The target is a bacterial HicB family protein: MNNNHYTYRVLWSQEDEEYVGLCAEFPSLSWLDAQAEKALKGIMDLVSEVVEDMQHNGEEVPLPLSHGKYSGKFQLRIPPELHRKLAIQAAENGVSLNRYISSKL

The starting nanobody, numbered sequentially along its chain, is: EVQLVESGGGVVQPGGSLRLSCAASGFAISRYAMYWYRQAAGIERELIARISRSGAKTYVDSVKGRFTISRDNSENTMYLQMNSLRAEDTGLYYCAKINYDRSTGRGEKIWGQGTLVTVSS

Here is the predicted structure of the unmutated complex.
Amino acid sequence: MNNNHYTYRVLWSQEDEEYVGLCAEFPSLSWLDAQAEKALKGIMDLVSEVVEDMQHNGEEVPLPLSHGKYSGKFQLRIPPELHRKLAIQAAENGVSLNRYISSKL
Amino acid sequence: EVQLVESGGGVVQPGGSLRLSCAASGFAISRYAMYWYRQAAGIERELIARISRSGAKTYVDSVKGRFTISRDNSENTMYLQMNSLRAEDTGLYYCAKINYDRSTGRGEKIWGQGTLVTVSS
Repeated sequence: MNNNHYTYRVLWSQEDEEYVGLCAEFPSLSWLDAQAEKALKGIMDLVSEVVEDMQHNGEEVPLPLSHGKYSGKFQLRIPPELHRKLAIQAAENGVSLNRYISSKL
Repeated sequence: EVQLVESGGGVVQPGGSLRLSCAASGFAISRYAMYWYRQAAGIERELIARISRSGAKTYVDSVKGRFTISRDNSENTMYLQMNSLRAEDTGLYYCAKINYDRSTGRGEKIWGQGTLVTVSS
């Protein structure tokens, strides 16, 4: 599996006064550093270590989100009252429910 | 307590060899990837070699063919064999491992104190 294909982010944390490296496929992991480049390298190294440990233990490793196939079709579960609200608003705007919801994303 | 102690540094002439050791305590090196870094004066630490948990080895281009990382799990010690040393290899050499706090998910690097290698005529 190509660990370099995971989705990484580096964010400034005002609370920590440091950069935070994050990985979408491993949401519980983080790496803090005063330098953004080092926060990125650190989280990448940490994820590599975690993946090796998971493979050693026979655990299933997350597939990169970038490798997913996305049809653009999915089901959304929302409270019934919100469903009614959106249906009325779509009708008032002369569009389908799906088109109305898409315009709000 | 997790500790790493480097040793084996010294003064050597260009073309010479040294073998660095990284003695680990508080954890088993067989369970982690291990790293060698070096730091020349006025420069940030740079990664030079890595040995994975399974034993796979990687090197930066500047040391490939000259340096060999290895470990002895029974001695809980990692090594860096340095051959064909050059003046630009002068610096402090550190071993490192990644430590990971399971309660917060936060990773950090654990370093030794470093061992000095000086390559000079």

All structures and binding effects described here are predicted by computation, and none is an experimental measurement.

The first mutant, Tyr32Arg/Ser52Ala, is predicted to bind better than the starting nanobody. In the binder's CDR1, Tyr32 only grazes target Glu49, whereas Arg32 forms salt bridges with Glu49 and Asp53, acidic residues one turn apart on a target helix. In CDR2, position 52 makes marginal contact with target Glu52 as either serine or alanine. The new charge pairing is the likelier source of the gain, although the substitutions are not tested separately. Both are carried forward in the running best.

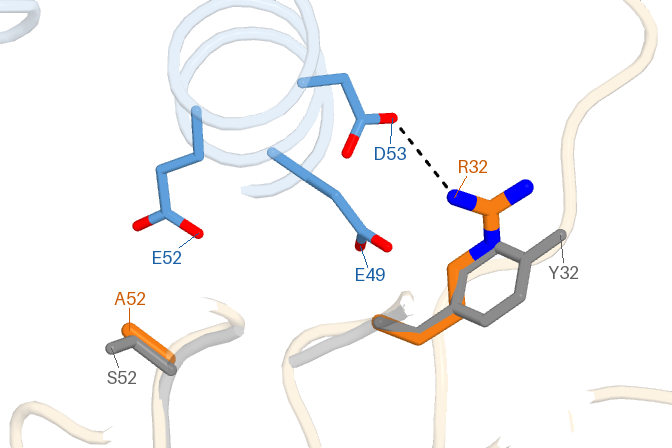
Tyr32Arg/Ser52Ala, with the old side chains in gray, the new ones in orange and target Glu49, Glu52 and Asp53 in blue. Throughout, dashed lines are the polar contacts of just the one model drawn; the text goes by what most predictions agree on, which may be fewer bonds.

Thr104Asn, in CDR3, leaves the prediction essentially unchanged. Threonine and asparagine both just brush Ser28 in a target loop. Exchanging one small polar side chain for another at the fringe of the interface appears to matter little, and the running best keeps Thr104.

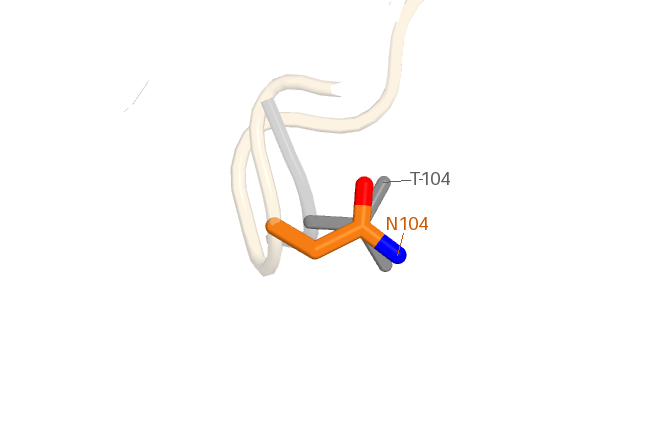
Thr104Asn, with no target residue near enough to be drawn.

The CDR3 substitution Arg102Trp is disfavored by the calculation. Neither side chain has a persistent contact with the target, so the contacts do not explain the result. Loss of a positive charge near an acidic surface, or a change in the loop's preferred shape, could be responsible. Arg102 stays.

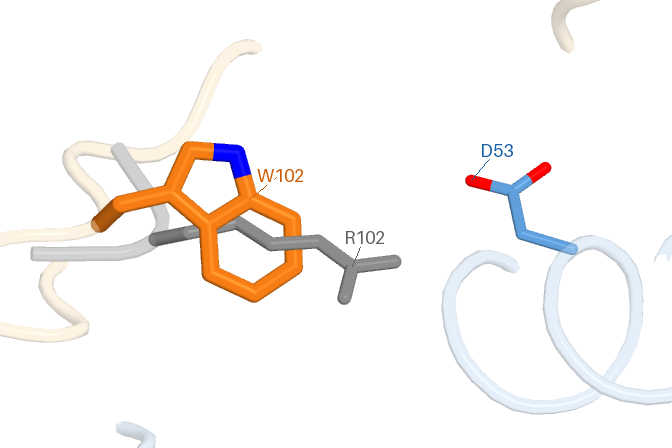
Arg102Trp, shown with target Asp53.

Gly105Phe, also in CDR3, comes out behind in the prediction. The backbone of Gly105 hydrogen-bonds to the backbone of Ser30 in a target strand. Phenylalanine preserves that bond and adds packing against target Ser28, so no lost contact accounts for the outcome. A plausible reading is that the loop favors glycine's conformational freedom, and that a ring resting on a small polar residue offers little in return.

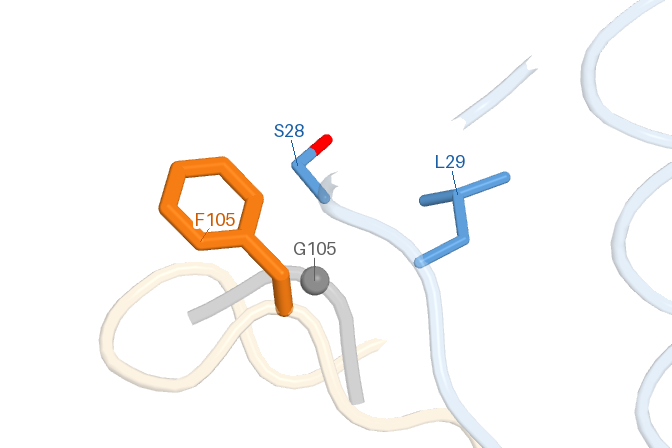
Gly105Phe beside target Ser28 and Leu29.

The double mutant Arg53Lys/Gly107Asp is predicted to bind far worse than the running best. Before the change, Arg53 in CDR2 forms a salt bridge with target Asp53 and both hydrogen-bonds to and lies against target His56. Gly107 in CDR3 makes a main-chain hydrogen bond with target Ser30. The mutant cannot be placed reliably on the target, so its contacts are unknown. Lysine lacks arginine's flat guanidinium group, and aspartate adds bulk and charge where two backbones meet, so either could contribute.

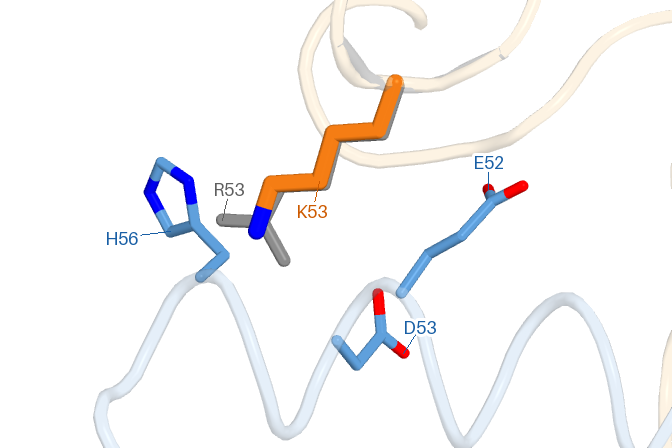
Arg53Lys laid onto the earlier design's pose, with target Glu52, Asp53 and His56.

Arg106Leu is expected to hurt binding. This CDR3 residue rests against target Leu32 as either arginine or leucine, and the mutant even gains a hydrogen bond between framework Glu44 and target Gln35. The contacts therefore give no clear cause. Arginine may be preferred because its long aliphatic stem supplies the packing while its charged tip suits a generally acidic target. Arg106 is retained.

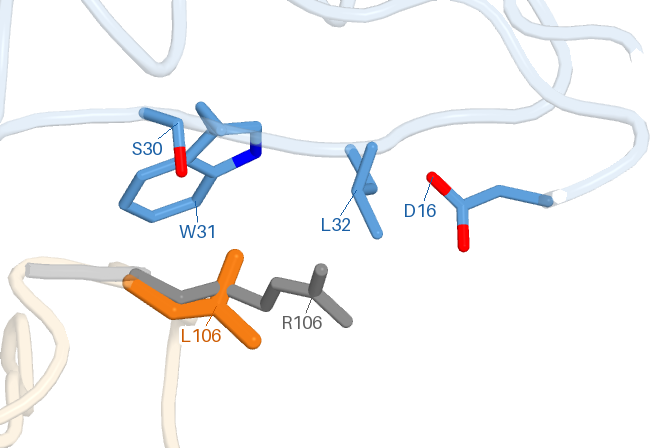
Arg106Leu among target Asp16, Ser30, Trp31 and Leu32.

With Arg32Lys/Arg50Lys, the prediction stays about level with the running best. In CDR1, Lys32 lies against target Glu49 and keeps that salt bridge, but loses the one to Asp53. In CDR2, Lys50 gives up arginine's bridge to target Glu52 and only skims Ser48. Meanwhile, binder Arg53 gains a backbone hydrogen bond to target Glu52. That bond and the conserved positive charge may offset the lost pairings, which suggests some latitude in how the acidic helix is matched. Neither lysine is adopted.

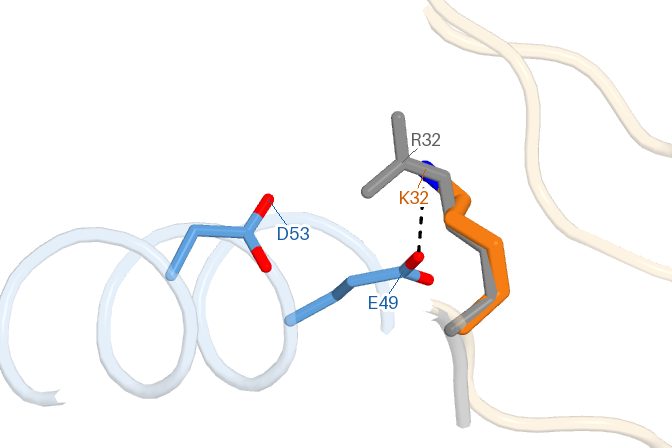
Arg32Lys with target Glu49 and Asp53.

The calculation is next given Tyr100Phe/Gly107Asn, and strongly disfavors it. In the running best, these CDR3 positions provide packing against target Leu46 and a backbone hydrogen bond to target Ser30, respectively. No dependable model of the mutant complex emerges. Removing a hydroxyl from Tyr100 is chemically mild, so suspicion falls on giving Gly107 a side chain, though the pair cannot establish this.

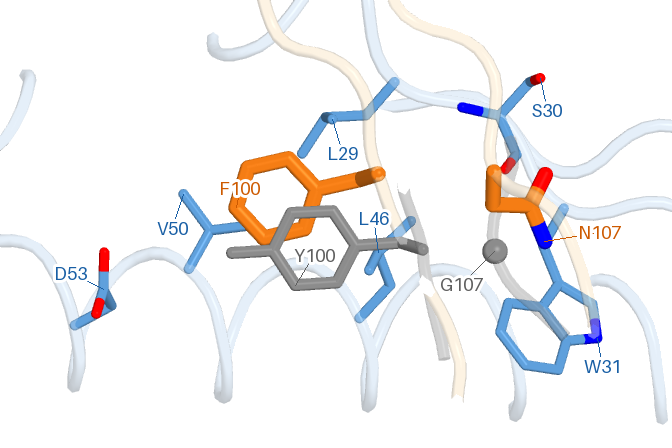
Tyr100Phe/Gly107Asn, with target residues including Leu29, Ser30, Trp31 and Leu46.

Ile98Arg comes out far behind in the prediction. Ile98, near the start of CDR3, nestles against target Trp31, Asp45 and Leu46, where strand and helix come together. With arginine there, the binding arrangement becomes uncertain. Although acidic residues are close by, the site seems to call for a compact hydrophobic group: a long, charged side chain would be hard to fit and costly to strip of water between tryptophan and leucine.

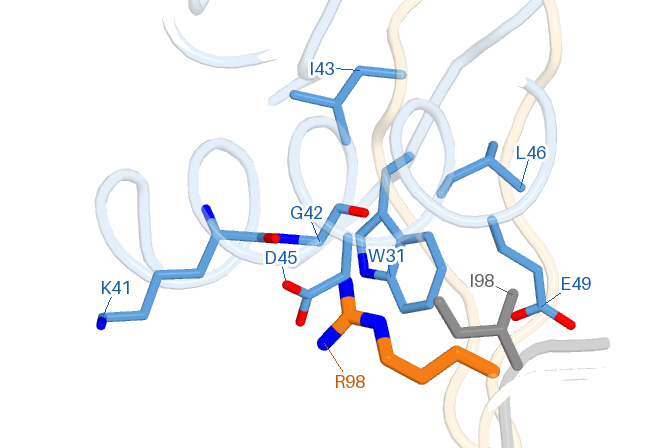
Ile98Arg laid onto the earlier design's pose, with target residues including Trp31, Asp45, Leu46 and Glu49.

Gly107Ala, made alone, is predicted to bind far worse. Glycine's backbone pairs with that of target Ser30, and adding just a methyl group leaves the nanobody without a well-defined position on the target. Presumably the chains approach too closely to admit a side chain, or the loop needs backbone angles that only glycine adopts easily. This sensitivity could also account for the earlier double mutants that alter Gly107.

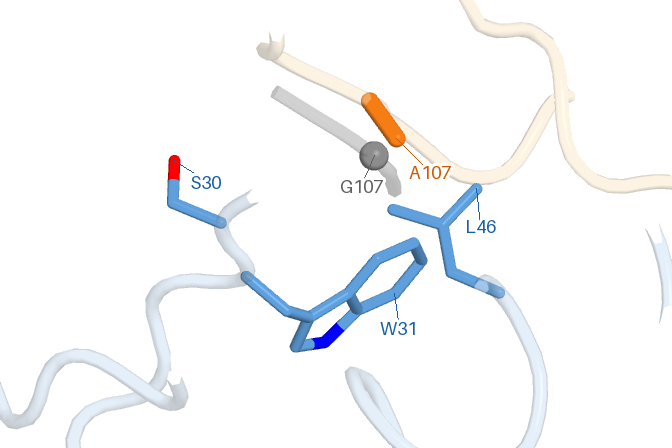
Gly107Ala next to target Ser30, Trp31 and Leu46.

Lys109Met, toward the end of CDR3, is favored by the calculation. Lys109 lies against target Trp31 and forms a salt bridge with target Asp45, while methionine keeps only the tryptophan contact. Its flexible, polarizable side chain is well suited to an aromatic ring and avoids the cost of partly burying a charge, which may be worth more here than the ion pair. Met109 joins Arg32 and Ala52 in the running best.

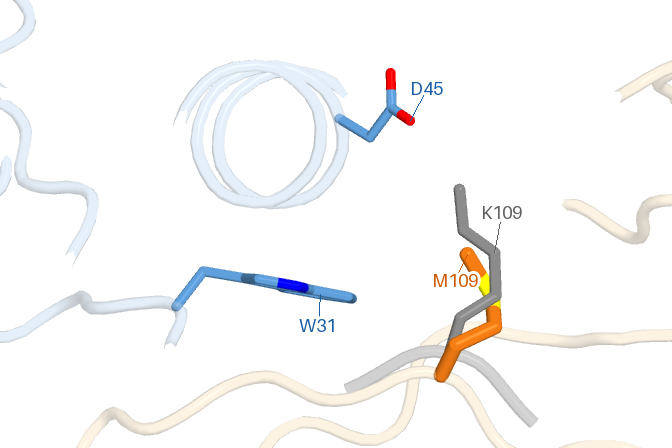
Lys109Met with target Trp31 and Asp45.

Against this new running best, Arg32Ala/Gly107Trp is expected to hurt binding severely. In the parent, binder Arg32 pairs with target Asp53 and Gly107 bonds to the backbone of target Ser30, but the mutant yields no trustworthy complex to compare. Since even alanine is poorly tolerated at 107, tryptophan is probably enough to explain the result. The cost of shortening Arg32 cannot be separated out.

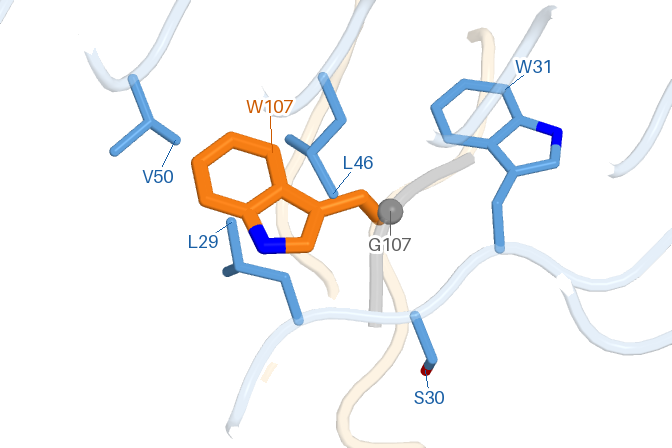
Gly107Trp laid onto the earlier design's pose, with target Leu29, Ser30, Trp31, Leu46 and Val50.

Gly105Phe, now tried with Met109 present, is again disfavored by the calculation. As before, the ring leans on target Ser28 and the main-chain hydrogen bond to Ser30 survives. The preference for glycine thus holds in both backgrounds, although it is less strict than at binder position 107.

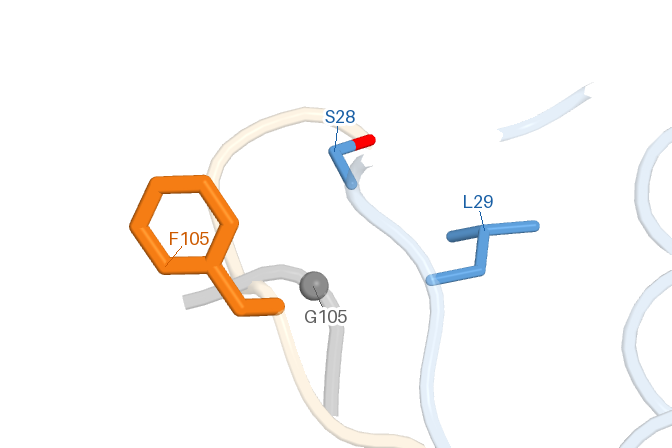
Gly105Phe, shown with target Ser28 and Leu29.

Ala33Gly, in CDR1, makes no appreciable difference to predicted binding. The residue hydrogen-bonds to target Glu49 through its backbone, which glycine can do as well as alanine, so the methyl group appears dispensable. Binder Arg50 picks up a salt bridge to the same glutamate without a clear net benefit, and the running best keeps Ala33.

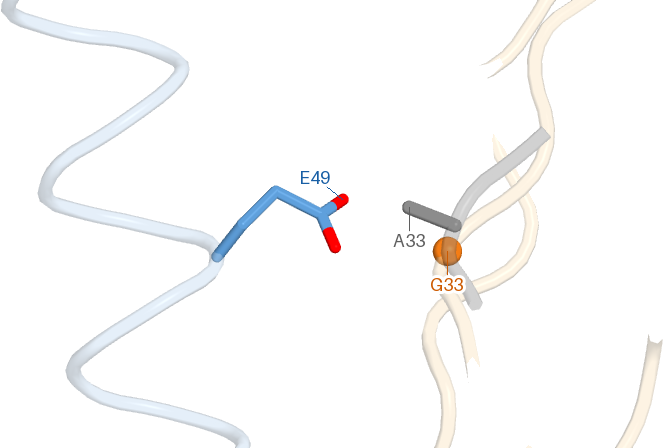
Ala33Gly beside target Glu49.

The Arg32Trp mutant is predicted to bind worse. The salt bridge from this CDR1 position to target Asp53 disappears, and the indole ring settles against target Glu49 instead. Together with the tyrosine and lysine variants, this suggests that the acidic face of the helix is better matched by a positive charge than by an aromatic surface. Arg32 remains.

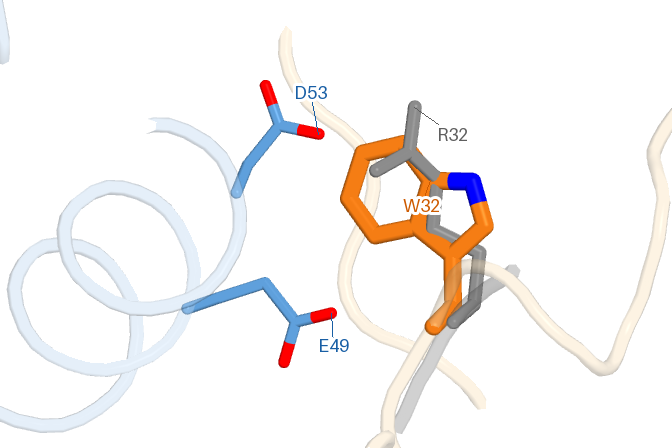
Arg32Trp with target Glu49 and Asp53.

Tyr35His/Gly107Ile falls far behind the running best in the prediction. Tyr35 in CDR1 has only glancing contact with target Asp45 and Glu49, while Gly107 holds the backbone of target Ser30. The mutant's placement is too uncertain for contacts to be assigned. Branched isoleucine at 107 is the probable cause, in line with every other replacement of that glycine, and the effect of His35 remains unresolved.

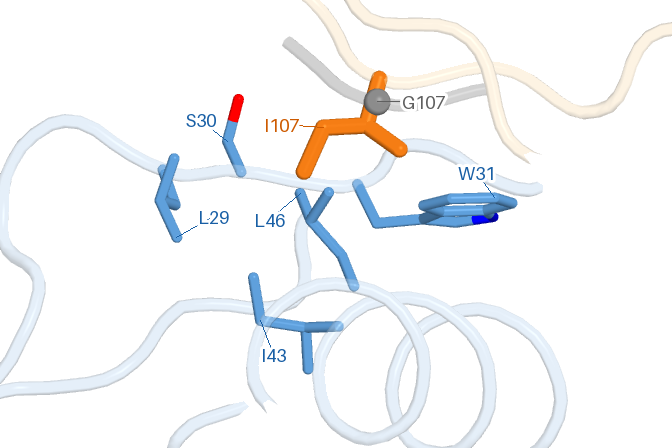
Gly107Ile laid onto the earlier design's pose, with target Leu29, Ser30, Trp31, Ile43 and Leu46.

Tyr100Leu comes out ahead in the prediction. Like tyrosine, leucine at this CDR3 position sits against target Leu29 and Leu46, and elsewhere binder Arg32 regains its salt bridge with target Glu49. Because the packing partners are unchanged, the advantage may lie in fit: a smaller aliphatic side chain could mesh more easily with the target's leucines and let CDR1 settle against the helix. Leu100 enters the running best.

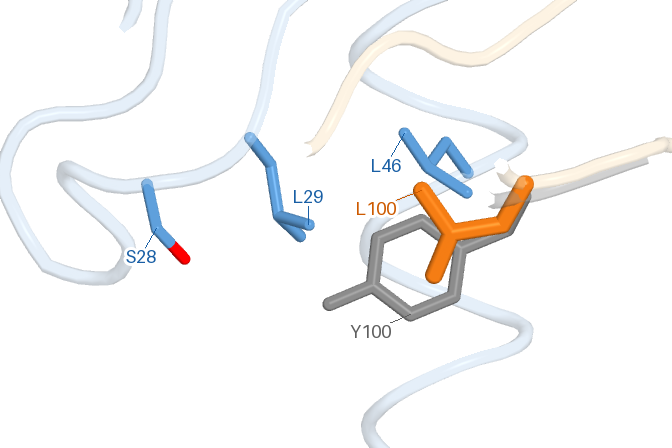
Tyr100Leu with target Ser28, Leu29 and Leu46.

The best design overall carries Tyr32Arg/Ser52Ala/Tyr100Leu/Lys109Met. It is predicted to bind far better than the starting nanobody, with moderate confidence in the modelled interface. Its sequence is: EVQLVESGGGVVQPGGSLRLSCAASGFAISRRAMYWYRQAAGIERELIARIARSGAKTYVDSVKGRFTISRDNSENTMYLQMNSLRAEDTGLYYCAKINLDRSTGRGEMIWGQGTLVTVSS

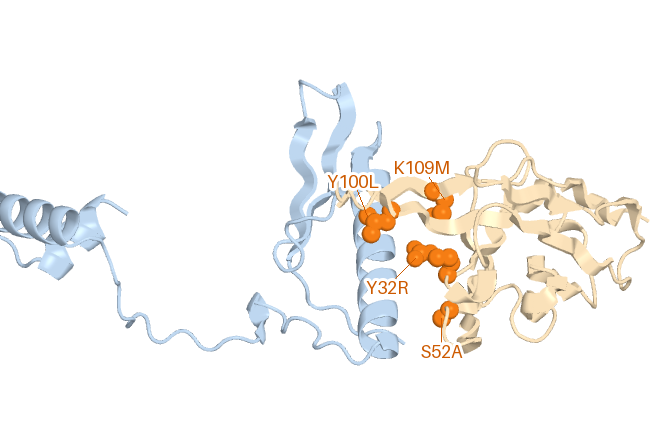
The whole final complex, with the target in pale blue, the binder in pale orange and the side chains that differ from the start as orange spheres.

The predictions favor a binder whose CDR3 runs backbone to backbone along the target strand at Ser30, using Gly105 and Gly107. Around this pairing they favor nonpolar side chains of moderate size: Ile98 against target Trp31, Asp45 and Leu46, Leu100 against target Leu29 and Leu46, and Met109 against target Trp31. Arginine is preferred to leucine at binder position 106, which covers target Leu32, and to tryptophan at 102, despite its lack of a steady partner.

Facing the target's acidic helix, the predictions favor positive charge. Binder Arg32 pairs with target Glu49 and Asp53, Arg50 with target Glu52, and Arg53 with target Asp53 while resting on His56. Lysines at 32 and 50 together do about as well. The backbone of binder residue 33 bonds to target Glu49, and framework Glu44 adds a salt bridge to target Lys38. The changes most to be avoided are any side chain at binder position 107 and arginine in the hydrophobic site at 98, followed by bulky aromatic residues at 32, 102 or 105.